The target is a GNAT family N-acetyltransferase from Nitrobacteraceae.

Target sequence: MNEHFQALPIDHQDAIAAYPLVFMHDASITTQQWLRFVRRRSRGSSLQTGLIAIRDRRGVIHALFSYRVDSDLRVRKRLSISDLIVAHLPGSRIDDAVSSVVADVSAQHGCQIVTIERPFATPSARRTGCPTAEALLRRNRRVN

Starting minibinder: MLKEILIEFVFGKGGKVYKLLYKILTIDPDGNKKNAIGHMMILLRNRFPDFSEEDYDELEKILEKKFKKIKKEIEKQ

The two are predicted to dock like this:
């Protein structure tokens, strides 16, 4: 039996469902700040940005991240991951699930590389880090 | 017995879980109970990884009682 995680976009209608994860990560984030952020990141038909939640079979959100697809002069398309929050359950495969979802999103948009612009972190992020962000950087790192 | 003490220490009125539930129920009285309790259980499993599944089920029931109690407190304001 595998741990079954399902990735689905978050829009403003689902934003409250994700707030517990955000608050438990950083209690200084208010519901108003979060709802505004979701609204801006899930706006319309951009297809170039999005906000993904990774849920277990009960519908509980274990991880979320925002992404943007952009292009630069030397890379046709790049998937930029930000605001990554992960609730680590001992023994869970949530890190693998996040990596798989990021790879799927990258493939869906035809991206050649994946970057993590700034892992979601509290003011003390340098001291605690984000293990999932570090794992993603190691797995998807490009030497150019 | 020890579970009740841990719940009160972690989730009592000064705790992060109580503050989260209070905020959610203030804004949406019918609340996202499943996600709030689900995240609390993730925190408990991470903090106390050696409990049995029966222990975690009992803790979840205790959290559900806390959710109901806080909801009633807010409704009385």

All structures and binding outcomes here are computed predictions, not measurements.

## Trial 1: N46E

The binder's Asn46 rests against the target's Pro90, so what happens when N46E puts an acid there? Binding becomes less likely, by the model, and the starting design remains the baseline. No reliable bound arrangement emerges; perhaps a negative charge is poorly accommodated beside the nonpolar proline ring.

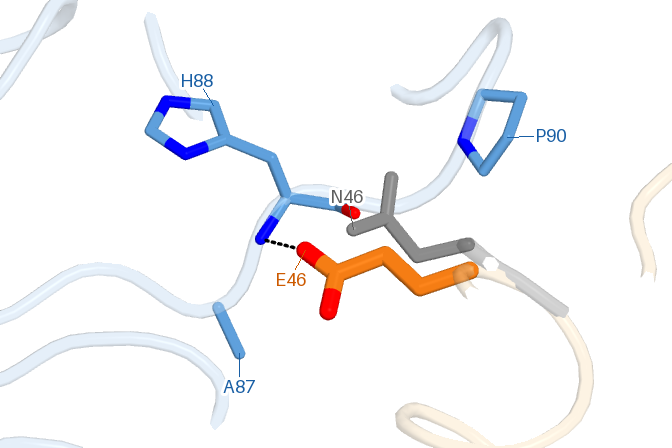
N46E near target Ala87, His88 and Pro90, with the old side chain gray, the new one orange and target residues blue. Only one of the repeated predictions is pictured each time, with dashes for its possible hydrogen bonds; the text counts only contacts that most of the models share.

## Trial 2: H39M/I42Q/P49V

Binder His39 touches target Pro20, Leu21 and Ile61 and hydrogen-bonds to the Ile61 backbone. Binder Ile42 meets target His62 and Ala87, while binder Pro49 has no steady partner. What does replacing all three do?

The model rates binding less likely and cannot place the binder with confidence. Losing the hydrogen bond or the hydrophobic isoleucine could be responsible, but the effects cannot be separated.

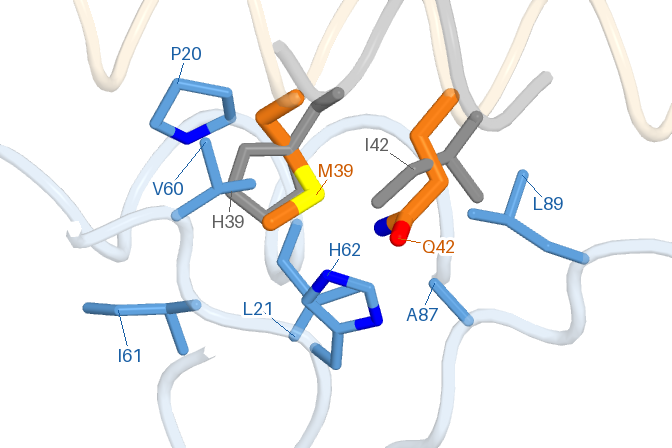
H39M and I42Q near target Pro20, Leu21, Ile61, His62 and Ala87.

## Trial 3: K16R

Binder Lys16 lies against target Phe23 and Met24, hydrogen-bonding to the latter's backbone. Does arginine make a difference? Predicted binding is about as likely as before, so lysine stays. Arginine keeps the hydrogen bond and the Phe23 contact, apparently doing a similar job without packing against Met24.

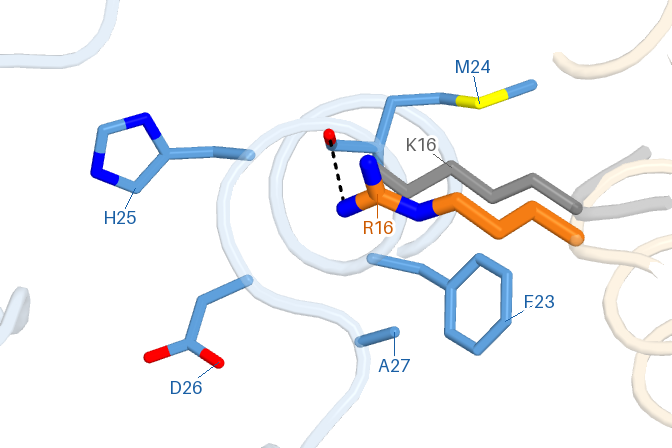
K16R beside target Phe23 and Met24.

## Trial 4: H39F

How does phenylalanine fare in place of binder His39, among target Pro20, Leu21 and Ile61? This design is less likely to bind, by the model, which finds no convincing complex. Phenylalanine's larger ring cannot hydrogen-bond to the Ile61 backbone, suggesting that packing alone is insufficient here.

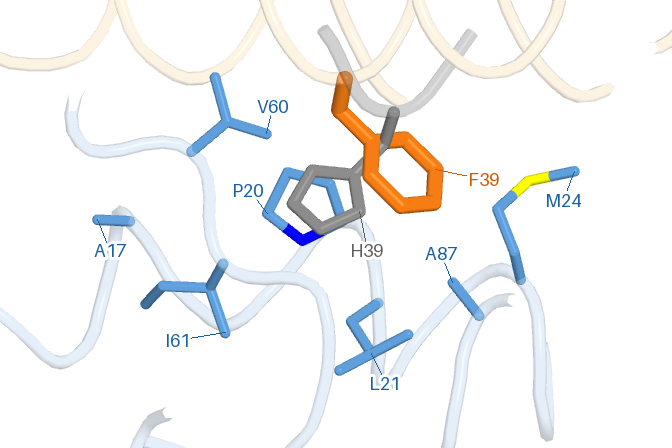
H39F among target Pro20, Leu21, Met24 and Ile61.

## Trial 5: N46Q

What if binder Asn46, next to target Pro90, becomes the longer glutamine? The model sees little change, and the baseline stands. Gln46 touches target His88 and Pro90 and hydrogen-bonds to the His88 backbone. Since glutamine and glutamate are similar in size, glutamate's trouble probably lies in its charge or its inability to donate that bond.

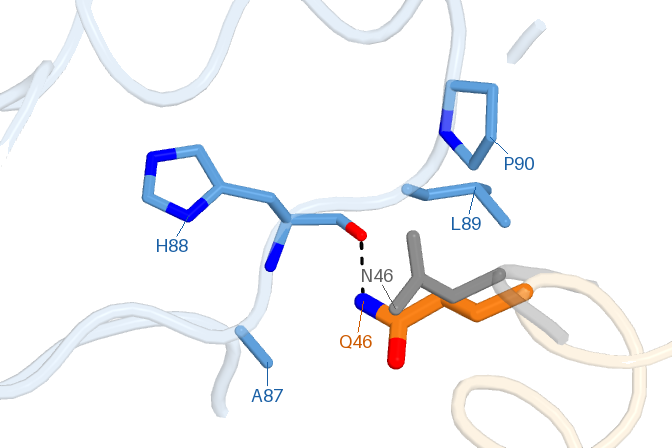
N46Q beside target His88 and Pro90.

## Trial 6: N32M

Binder Asn32 contacts target Ile16. What comes of trading its amide for methionine? By the model, binding is far more likely, and N32M enters the baseline.

Met32 reaches across target Ile16, Tyr19 and Pro20, a largely hydrophobic patch that plausibly suits a flexible nonpolar chain better than a short polar one. Nearby, binder Asn35 gains a hydrogen bond to the backbone of target Ala17.

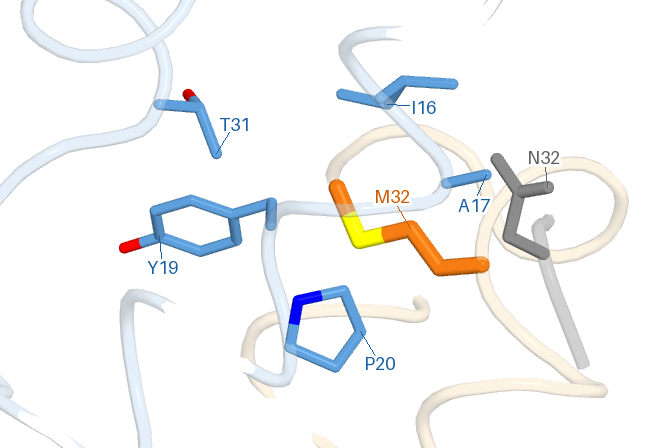
N32M against target Ile16, Tyr19 and Pro20.

## Trial 7: P29D/G31K/N46R

In the binder, Pro29 has no steady contact, Gly31 grazes target Ile16 and Ala17, and Asn46 touches target Pro90 while now hydrogen-bonding to the His88 backbone. How do three charged replacements fare? They make binding more likely in the model, and all are carried forward.

Asp29 meets target Ile16, Lys31 forms a salt bridge with target Asp14, and Arg46 lies against Pro90. The salt bridge is an attractive explanation, but no replacement is tested alone.

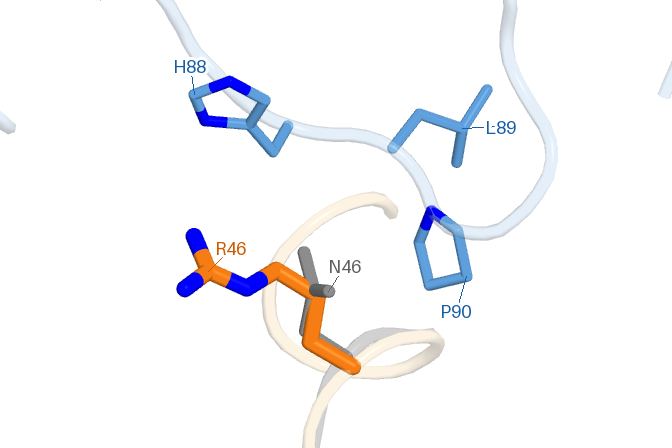
N46R beside target His88, Leu89 and Pro90.

## Trial 8: L25I/I27E/K66E

Binder Ile27 now touches target Ile16, whereas binder Leu25 and Lys66 have no lasting contacts. Does changing all three matter? The computed likelihood of binding hardly moves, and none is kept. Glu27 still touches Ile16, perhaps using the nonpolar part of its side chain.

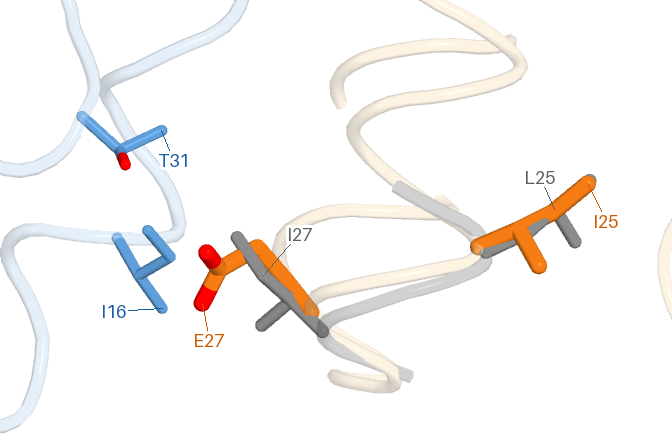
I27E and L25I, with target Ile16 and Thr31.

## Trial 9: K23I/I27E/Q77E

Binder Lys23 brushes target Tyr19, binder Ile27 contacts target Ile16, and the binder's terminal Gln77 has no steady partner. What does I27E do in this company? The combination is less likely to bind, by the model, and is dropped.

Ile23 packs against target Tyr19 and Phe23, but Glu27 only skims target Thr31. Binder Leu20 and Arg46 also lose touch with target Tyr19 and Pro90, respectively. These losses may outweigh the new packing, though no single replacement can be blamed.

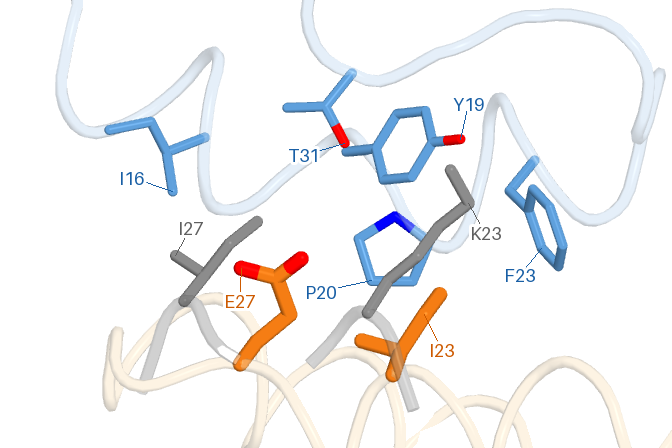
K23I and I27E near target Ile16, Tyr19, Phe23 and Thr31.

## Trial 10: I42T

Binder Ile42 now leans on target Leu89. What follows from threonine, similarly branched but smaller and polar? The model judges binding far less likely. Thr42 still touches Leu89, so the contacts alone do not explain the drop; reduced hydrophobic bulk or a partly buried hydroxyl might.

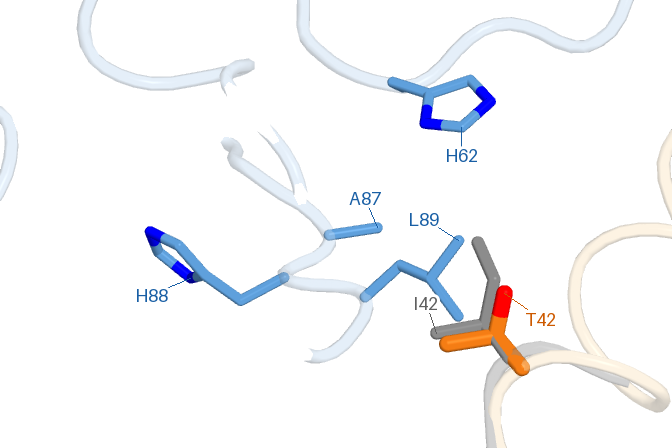
I42T near target His62, Ala87 and Leu89.

## Trial 11: K34I/H39Q/K76A

Binder Lys34 and His39 hydrogen-bond to the backbones of target Arg58 and Ile61, respectively, and His39 also touches target Pro20, Leu21 and Met24. Binder Lys76 makes no regular contact. Where does replacing all three lead? Modelled binding is about equally likely, leaving the baseline unchanged.

Ile34 loses its bond, but Gln39 reproduces both histidine's packing and its bond. Methionine and phenylalanine lack a side-chain donor, which suggests that this bond matters more than having a ring.

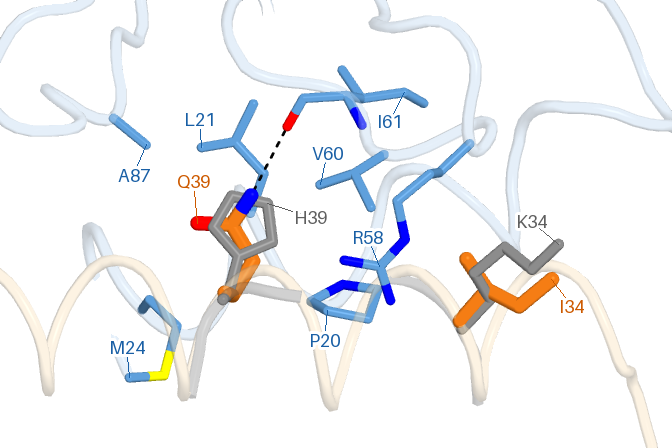
H39Q and K34I near target Pro20, Leu21, Met24, Arg58 and Ile61.

## Trial 12: D50E

Binder Asp50 sits in a loop without a steady target contact. Does lengthening it alter anything? The prediction stays essentially level, and aspartate remains. Glu50 keeps the charge and likewise finds no partner, which probably explains the indifference.

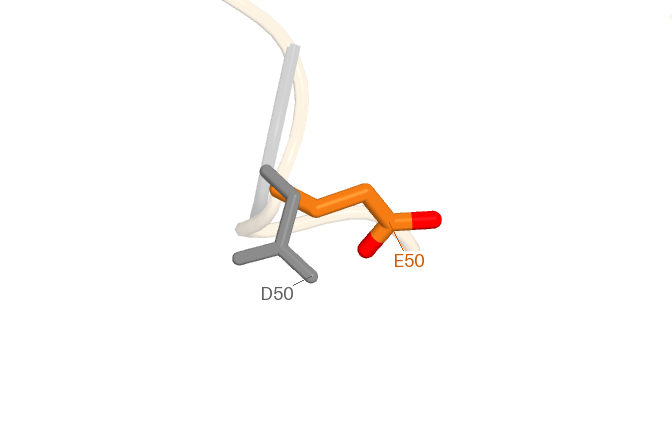
D50E, with no target residue close enough to draw.

## Trial 13: N35P

Binder Asn35 hydrogen-bonds to the backbones of target Ala17, Gly59 and Ile61 and touches Ala17, Pro20 and Val60. What does proline do here? It leaves the design far less likely to bind, by the model.

Pro35 still touches Ala17 and Pro20, but the hydrogen bonds vanish. Asparagine appears to fasten the binder to separate stretches of the target, and proline may also distort the binder's helix.

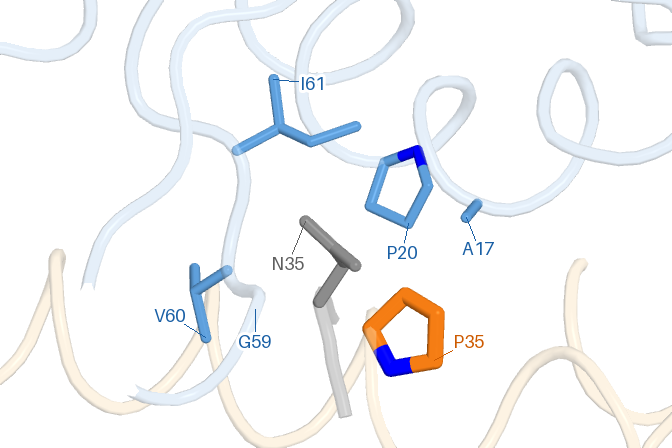
N35P among target Ala17, Pro20, Gly59, Val60 and Ile61.

## Trial 14: L25I

What about L25I alone, at a binder position with no consistent target contact? Binding is about as likely in the model, so leucine stays. Ile25 makes no steady contact either, and the binder seems to tolerate both hydrophobic shapes.

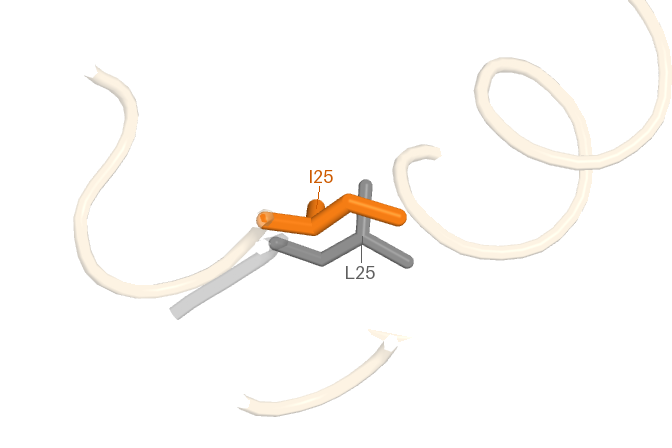
L25I, with no target residue within drawing range.

## Trial 15: I42R

How does a long, charged arginine compare with binder Ile42 against target Leu89? Predicted binding becomes far less likely, with no dependable placement of the binder. Together with threonine, this suggests that the site prefers a nonpolar side chain.

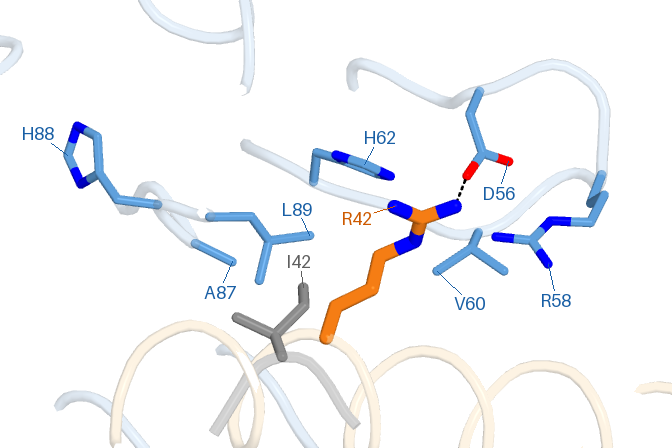
I42R near target Asp56, Arg58, His62 and Leu89.

## Trial 16: I24A

Binder Ile24 touches target Pro20 in the starting design but has no steady contact in the baseline. What happens when it shrinks to alanine? The design is more likely to bind, by the model, and I24A is kept.

Ala24 has no steady contact either, although binder Leu20 gains one with target Met24. The smaller residue may let its helix settle differently, but any effect appears indirect.

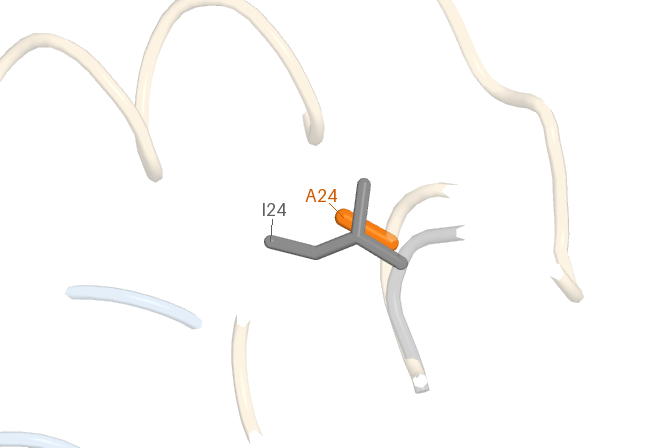
I24A, with no target residue near enough to show.

## What this target wants

The best design carries I24A/P29D/G31K/N32M/N46R. By the model, it is far more likely to bind than the start, and its interface is confidently predicted.

Final sequence: MLKEILIEFVFGKGGKVYKLLYKALTIDDDKMKKNAIGHMMILLRRRFPDFSEEDYDELEKILEKKFKKIKKEIEKQ

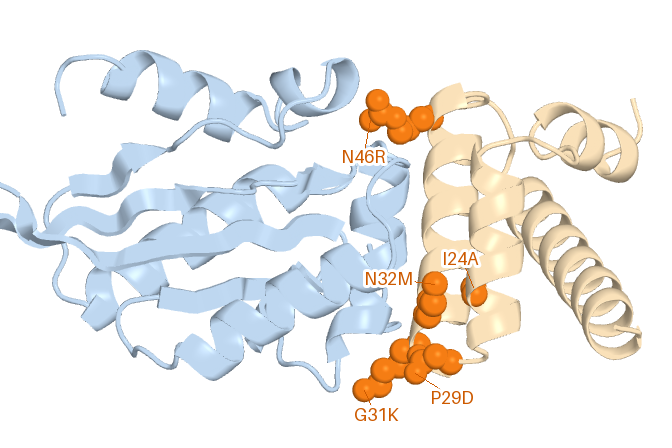
The final complex, with the target pale blue, the binder pale orange and side chains that differ from the start as orange spheres.

The predictions favor nonpolar cover for the target's helical face of Ile16, Tyr19, Pro20, Phe23 and Met24. Binder Leu20, Leu43 and Met32 supply it, with methionine giving the clearest single gain. They also favor a hydrophobic residue at binder position 42, against target Leu89, and alanine over isoleucine at position 24.

Within that packing, the favored polar side chains reach the target's backbone: binder Asn35 to Ala17, Gly59 and Ile61, histidine or apparently glutamine at 39 to Ile61, and lysine or arginine at 16 to Met24. Salt bridges from binder Lys31 and Glu60 to target Asp14 and Arg58, respectively, may help, though neither is tested alone.

In the binder, the predictions argue against proline at 35, side chains without a hydrogen-bond donor at 39, polar or charged residues at 42, and glutamate at 46.